Scientist: The target is small ribosomal subunit protein uS3 from Pediococcus pentosaceus.

Target sequence: MGQKVNPNGFRVGVIRDWQAKWYADKDFSKFLAEDIKIREFIAKQLTDASVSTVEIERAANRVNISIHTAKPGMVIGKGGSEVEKLRNQLNQLTGKRVHINIVEIKKPDLEAKLVGENIAAQLEGRVAFRRAMKQAMQRSMRSGAKGIKTQVAGRLNGADMSRVERYSEGKVPLHTLRADVDYAWVEARTTYGQLGVKTWIYRGEILPEVKDAKKNSKEQGGK

Starting minibinder: DERFLRRVFRRSRRAFRRLRRRFSLRQARIMLRRFIMMEFQGLLDQGSTEAMILFDTFFTKTFNILKQ

This is the structural model for those sequences.
Amino acid sequence: MGQKVNPNGFRVGVIRDWQAKWYADKDFSKFLAEDIKIREFIAKQLTDASVSTVEIERAANRVNISIHTAKPGMVIGKGGSEVEKLRNQLNQLTGKRVHINIVEIKKPDLEAKLVGENIAAQLEGRVAFRRAMKQAMQRSMRSGAKGIKTQVAGRLNGADMSRVERYSEGKVPLHTLRADVDYAWVEARTTYGQLGVKTWIYRGEILPEVKDAKKNSKEQGGK
Amino acid sequence: DERFLRRVFRRSRRAFRRLRRRFSLRQARIMLRRFIMMEFQGLLDQGSTEAMILFDTFFTKTFNILKQ
Repeated sequence: MGQKVNPNGFRVGVIRDWQAKWYADKDFSKFLAEDIKIREFIAKQLTDASVSTVEIERAANRVNISIHTAKPGMVIGKGGSEVEKLRNQLNQLTGKRVHINIVEIKKPDLEAKLVGENIAAQLEGRVAFRRAMKQAMQRSMRSGAKGIKTQVAGRLNGADMSRVERYSEGKVPLHTLRADVDYAWVEARTTYGQLGVKTWIYRGEILPEVKDAKKNSKEQGGK
Repeated sequence: DERFLRRVFRRSRRAFRRLRRRFSLRQARIMLRRFIMMEFQGLLDQGSTEAMILFDTFFTKTFNILKQ
């Protein structure tokens, strides 16, 4: 498919210049490369801290990084020393003003990445894939998941041919916008190759909050 | 593909405006992520670190633009 300059593309720049900057992709490539560096650095520094999500938000010369962890004490350190050290290192890495927020994960078995990492670790330890997957799903359902789907792909148990195995328990409404479904892909590195682990965890339906419904009235702040 | 990302952004803007009429910013963020994940389903089905980073980067930038 050829990259052809569309006359309409030339005419959108006046009003939609931020969209053109986003789509013109120099900044996108820089952000992607910077995201990789930030994520790799955090993964290396926080190997044992059970980090599920690293959210990166940018505004001008500021980078806000939210680290979701099941072990916030390991990320923060004694008196905040470890998180301050991490912030300074990320400042140097990016050349920008970095702010770090630590978000505690109360229920690790409802976090798709952490569940997927647990399955991956068991596969790396040569646990049979069926056992690893079903045990993880049981823990997730006991922790309050409304449904969970897991999938592993690759040379399962060292088989000669790749295959895909899936399990599902409960509801996993993949096409419902109001469904809170967490998803992650995690790699398992085995002696006979790499496996891909996909995890979907359904946490429940998203319903409008009562105070937000009342907040839509014009008098929310005046009473 | 640049055309794909542009289309997903337009759809995301429309969806987010509808969501914010009934849902809090926090809830709309969760639902926006879900919406974009569904739009990225083909890419995410490939199963790679690059696909996950592209998705996260696009979602984060889109939400930051739309929440203002």

All structures and outcomes here are computed predictions, untested by experiment.

What does Leu54Met do in the binder's third helix?

Colleague: It ranks slightly worse, so the starting design remains the current lead. Leucine only grazes target Leu32, while the longer methionine rests against target Trp18, Trp22 and Leu32 in a shifted pose. The added contacts don't explain the loss.

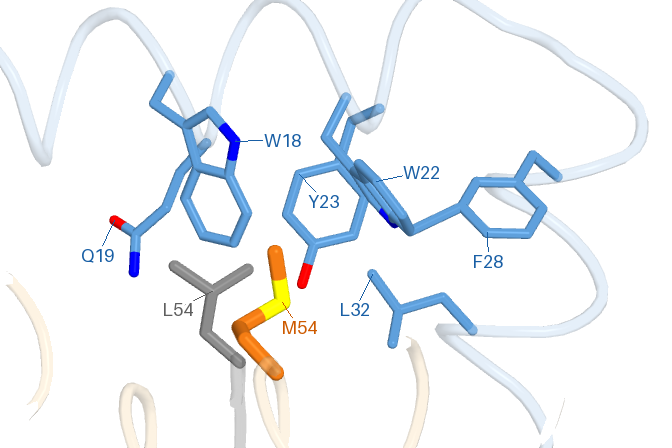
Leu54Met near target Trp18, Trp22 and Leu32, with the old side chain gray, the new one orange and target residues blue. Only one of the repeated predictions is pictured each time, with dashes for its possible hydrogen bonds; the description keeps to bonds found in a majority of the models.

Scientist: What about Arg21Asn/Arg34His/Phe58Val, one mutation in each helix?

Colleague: That is a large predicted loss, and the binder can't be placed reliably. In the current lead, Arg21 makes a backbone hydrogen bond to target Asn216, Phe58 touches target Trp22, and Arg34 hydrogen-bonds to the backbone of target Pro173 and Leu174. Histidine may be too short to do the same, but its effect isn't isolated.

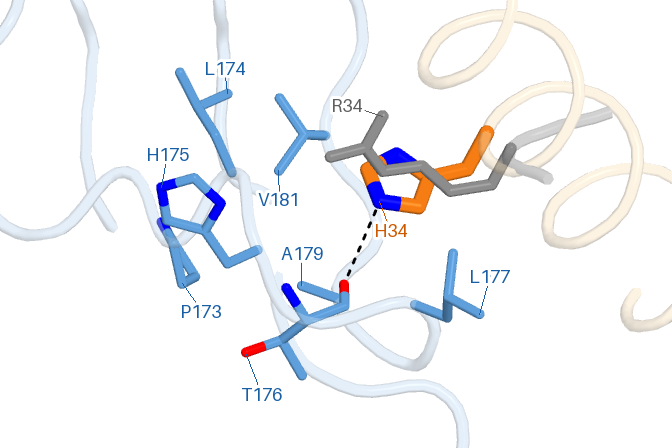
Arg34His with target Pro173, Leu174, Ala179 and Val181.

Scientist: And Met31Lys, in the second helix?

Colleague: The modelled interface deteriorates sharply. Methionine nestles against target Leu177, Arg178 and Ile206. Lysine hydrogen-bonds to the backbone of the latter two but loses Leu177, and the pose moves. A charge probably suits this largely hydrophobic patch poorly.

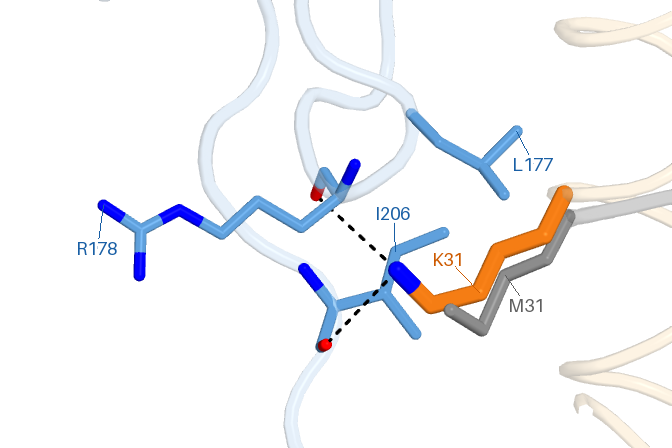
Met31Lys with target Leu177, Arg178 and Ile206.

Scientist: How does Phe23Tyr/Thr60Asn fare, in the first loop and third helix?

Colleague: It ranks far better and becomes the current lead. Tyrosine keeps the ring's contacts with target Ile206, Leu207 and Pro208, though not Arg178. Asparagine hydrogen-bonds to the backbone of target Ile56, which threonine hardly reaches. Binder Ser24 and Gln27 also gain hydrogen bonds to target Glu209. The new bonds plausibly help, but neither mutation can take sole credit.

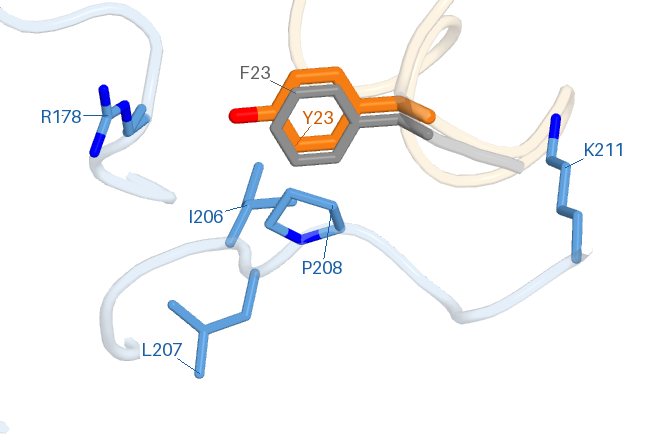
Phe23Tyr with target Arg178, Ile206, Leu207 and Pro208.

Scientist: What happens with Tyr23Trp at that loop position?

Colleague: It is expected to be a weaker binder. Tryptophan keeps tyrosine's partners and adds target Arg178, but the pose shifts and binder Ser24 loses its bond to target Glu209. The double ring may be too bulky for this loop.

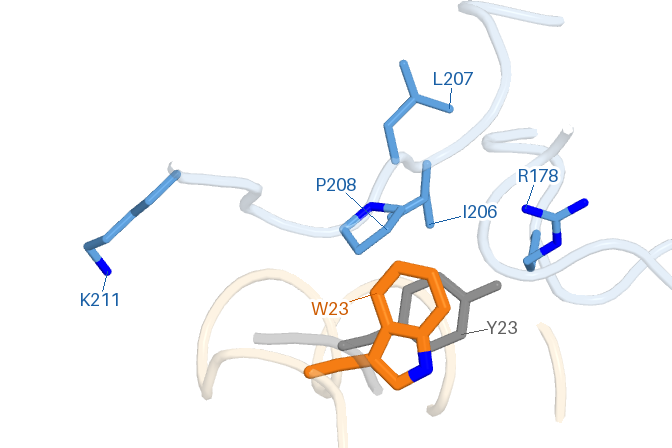
Tyr23Trp with target Arg178, Ile206, Leu207 and Pro208.

Scientist: And Arg29Glu/Ser48Ile/Ile65Met, spanning the second helix, second loop and third helix?

Colleague: This round underperforms badly in silico. Binder Arg29 forms a salt bridge with target Glu55, and glutamate puts a like charge there instead. Position 48 only skims the target before and after, while Met65 gains contact with target Asp25 and Phe28. Repulsion is a likely cause, although the three effects can't be separated.

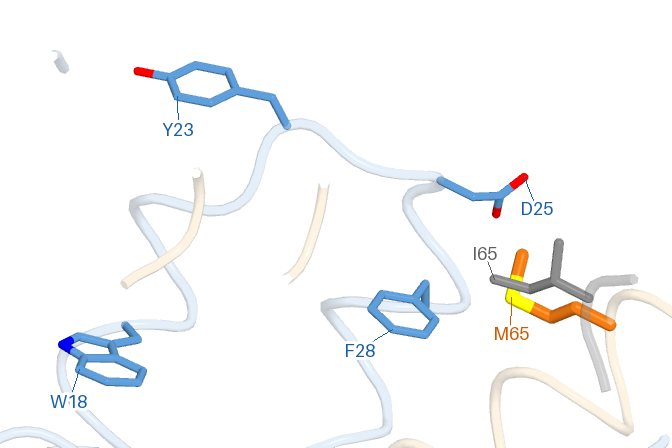
Ile65Met with target Asp25 and Phe28.

Scientist: What does Arg6Met do in the first helix?

Colleague: It ranks worse. Arginine lies against the target's Tyr23, and methionine adds target Gln19. The pose shifts, however, and binder Arg33 loses its salt bridge with target Asp182, which may outweigh the local addition.

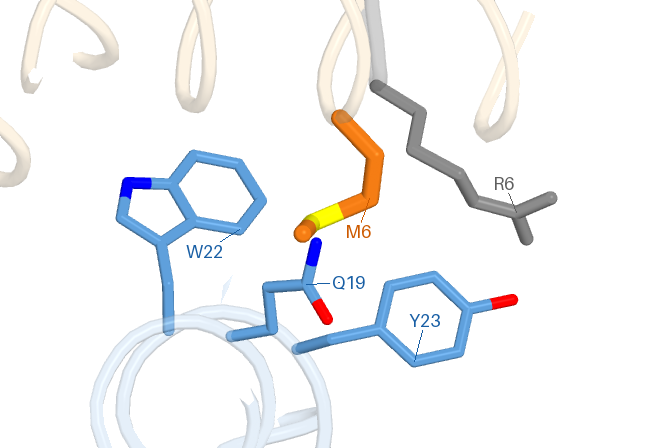
Arg6Met with target Gln19, Trp22 and Tyr23.

Scientist: And Arg13Trp, further along that helix?

Colleague: The modelled interface deteriorates. Arginine has no consistent partner here, whereas tryptophan meets target Val14, Ile15 and Trp18. That hydrophobic match may come at a price: the binder moves, separating its Met38 from target His175 and its Leu43 from target Phe10.

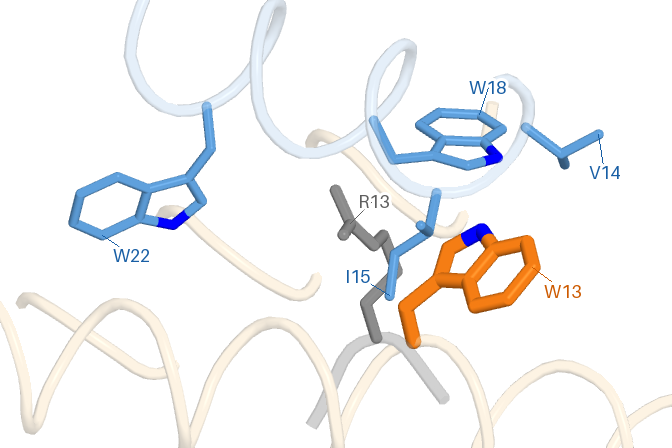
Arg13Trp with target Val14, Ile15 and Trp18.

Scientist: What about Tyr23Phe/Thr49Leu/Lys61Leu, which restores the loop phenylalanine and puts two leucines in the third helix?

Colleague: It is expected to be a stronger binder and becomes the current lead. In a shifted pose, position 61 trades a salt bridge with target Asp25 for broader packing, adding target Phe31 and Leu32 to Phe28. Binder Phe23 regains target Arg178, and Leu49, like the threonine, only brushes target Trp185. Leucine seems well suited to the hydrophobic patch facing position 61, though this round doesn't isolate it.

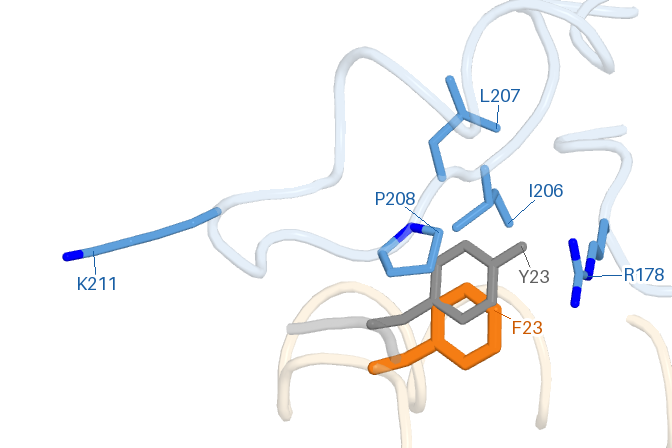
Tyr23Phe with target Arg178, Ile206, Leu207 and Pro208.

Scientist: How does Arg14Met fare in the first helix?

Colleague: It ranks about the same and isn't kept. Neither side chain holds a steady contact with the target, which probably explains the indifference.

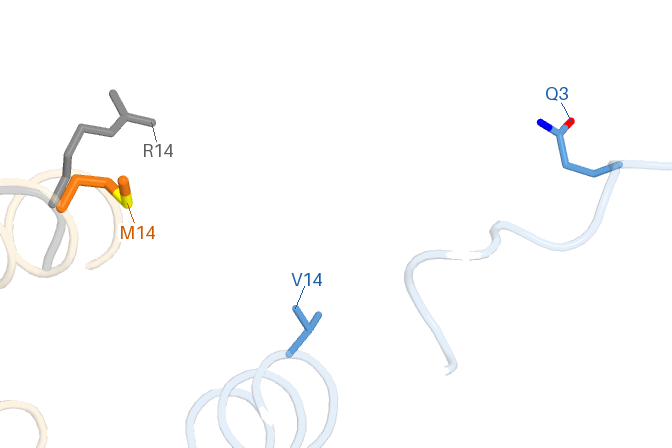
Arg14Met with target Gln3 and Val14.

Scientist: And Thr57Ser, in the third helix?

Colleague: That is a predicted gain, and it is carried forward. Threonine hydrogen-bonds to target Arg39 and presses against target Leu32, Asp35 and Ile36. Serine keeps only the hydrogen bond, while binder Ile53 gains contact with target Glu40, and binder Asp56 with target Arg39. Removing the methyl group may let the helix settle more comfortably.

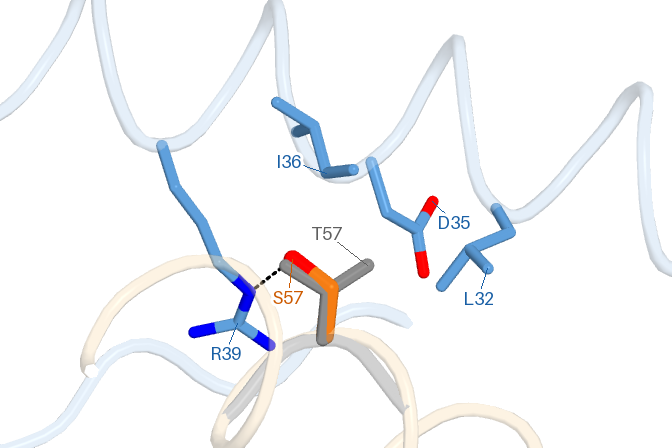
Thr57Ser with target Leu32, Asp35, Ile36 and Arg39.

Scientist: What does Arg33Tyr/Ser57Tyr do, across the second and third helices?

Colleague: It ranks far worse, with no dependable pose. It removes both the arginine that pairs with target Asp182 and the serine that bonds to target Arg39. The lost charge, crowding at position 57, or both could be responsible.

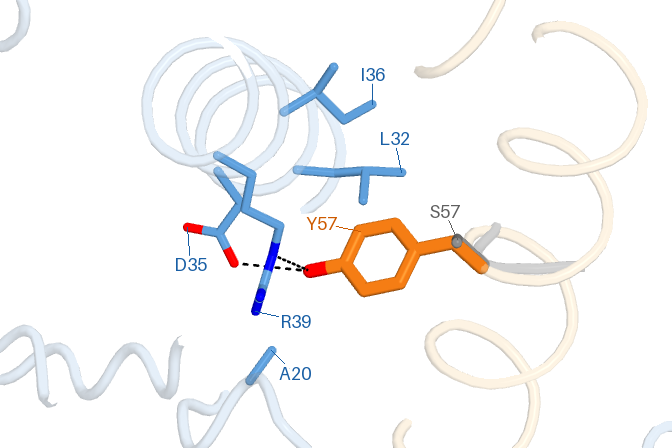
Ser57Tyr, with the old binder laid onto the new pose, near target Leu32, Asp35, Ile36 and Arg39.

Scientist: What about Gly47Glu, in the second loop?

Colleague: The modelled interface holds about level, so the current lead stays. Glycine scarcely reaches target Trp185, while glutamate lies against it and forms a salt bridge with target Lys198. Binder Asp45 loses its backbone bond to that lysine, and binder Ser24 its bond to target Glu209, so the changes may cancel.

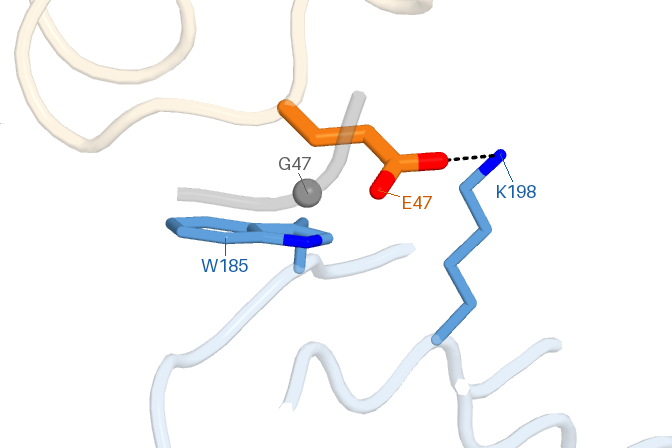
Gly47Glu with target Trp185 and Lys198.

Scientist: And Lys67Arg, near the binder's C-terminus?

Colleague: It performs about equally in silico and isn't adopted. Both side chains form a salt bridge with target Glu57, suggesting that either positive group serves.

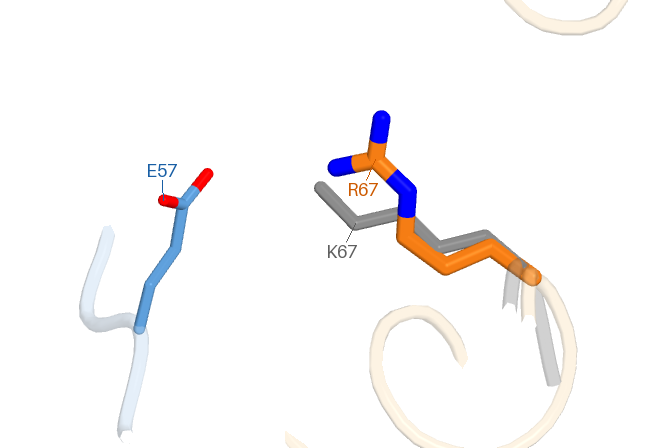
Lys67Arg with target Glu57.

Scientist: Which design is best overall?

Colleague: The one carrying Thr49Leu/Thr57Ser/Thr60Asn/Lys61Leu, with position 23 back to phenylalanine. It ranks far better than the start, and its interface is confidently predicted.

Final sequence: DERFLRRVFRRSRRAFRRLRRRFSLRQARIMLRRFIMMEFQGLLDQGSLEAMILFDSFFNLTFNILKQ

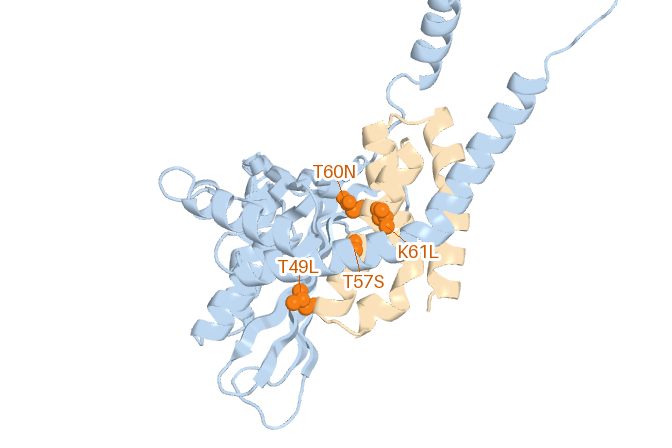
The final complex, with the target pale blue, the binder pale orange and side chains that differ from the start as orange spheres.

Scientist: So what does this target want from a binder?

Colleague: The predictions favor hydrophobic side chains on two main patches: binder Phe23 and Met31 against the target loops around Leu177 and Ile206, and binder Leu61 against target Phe28, Phe31 and Leu32. Tyrosine also appears acceptable at position 23.

Around these, they favor a small hydrogen-bonding serine at binder position 57, with binder Arg34 and Asn60 bonding to the target backbone. Positive charges at binder positions 29, 33 and 67 meet target Glu55, Asp182 and Glu57. Of the retained mutations, only Thr57Ser shows a predicted gain in isolation, and the evidence for positions 29, 33, 34, 60 and 61 comes from combined changes.

The predictions argue against lysine at binder position 31 and tryptophan at 23, and less directly against an acid at 29 or bulk at 57. Adding hydrophobic contacts from positions 6, 13 or 54 also brings predicted losses, each with a shifted pose, so a new contact is best judged alongside what it disturbs.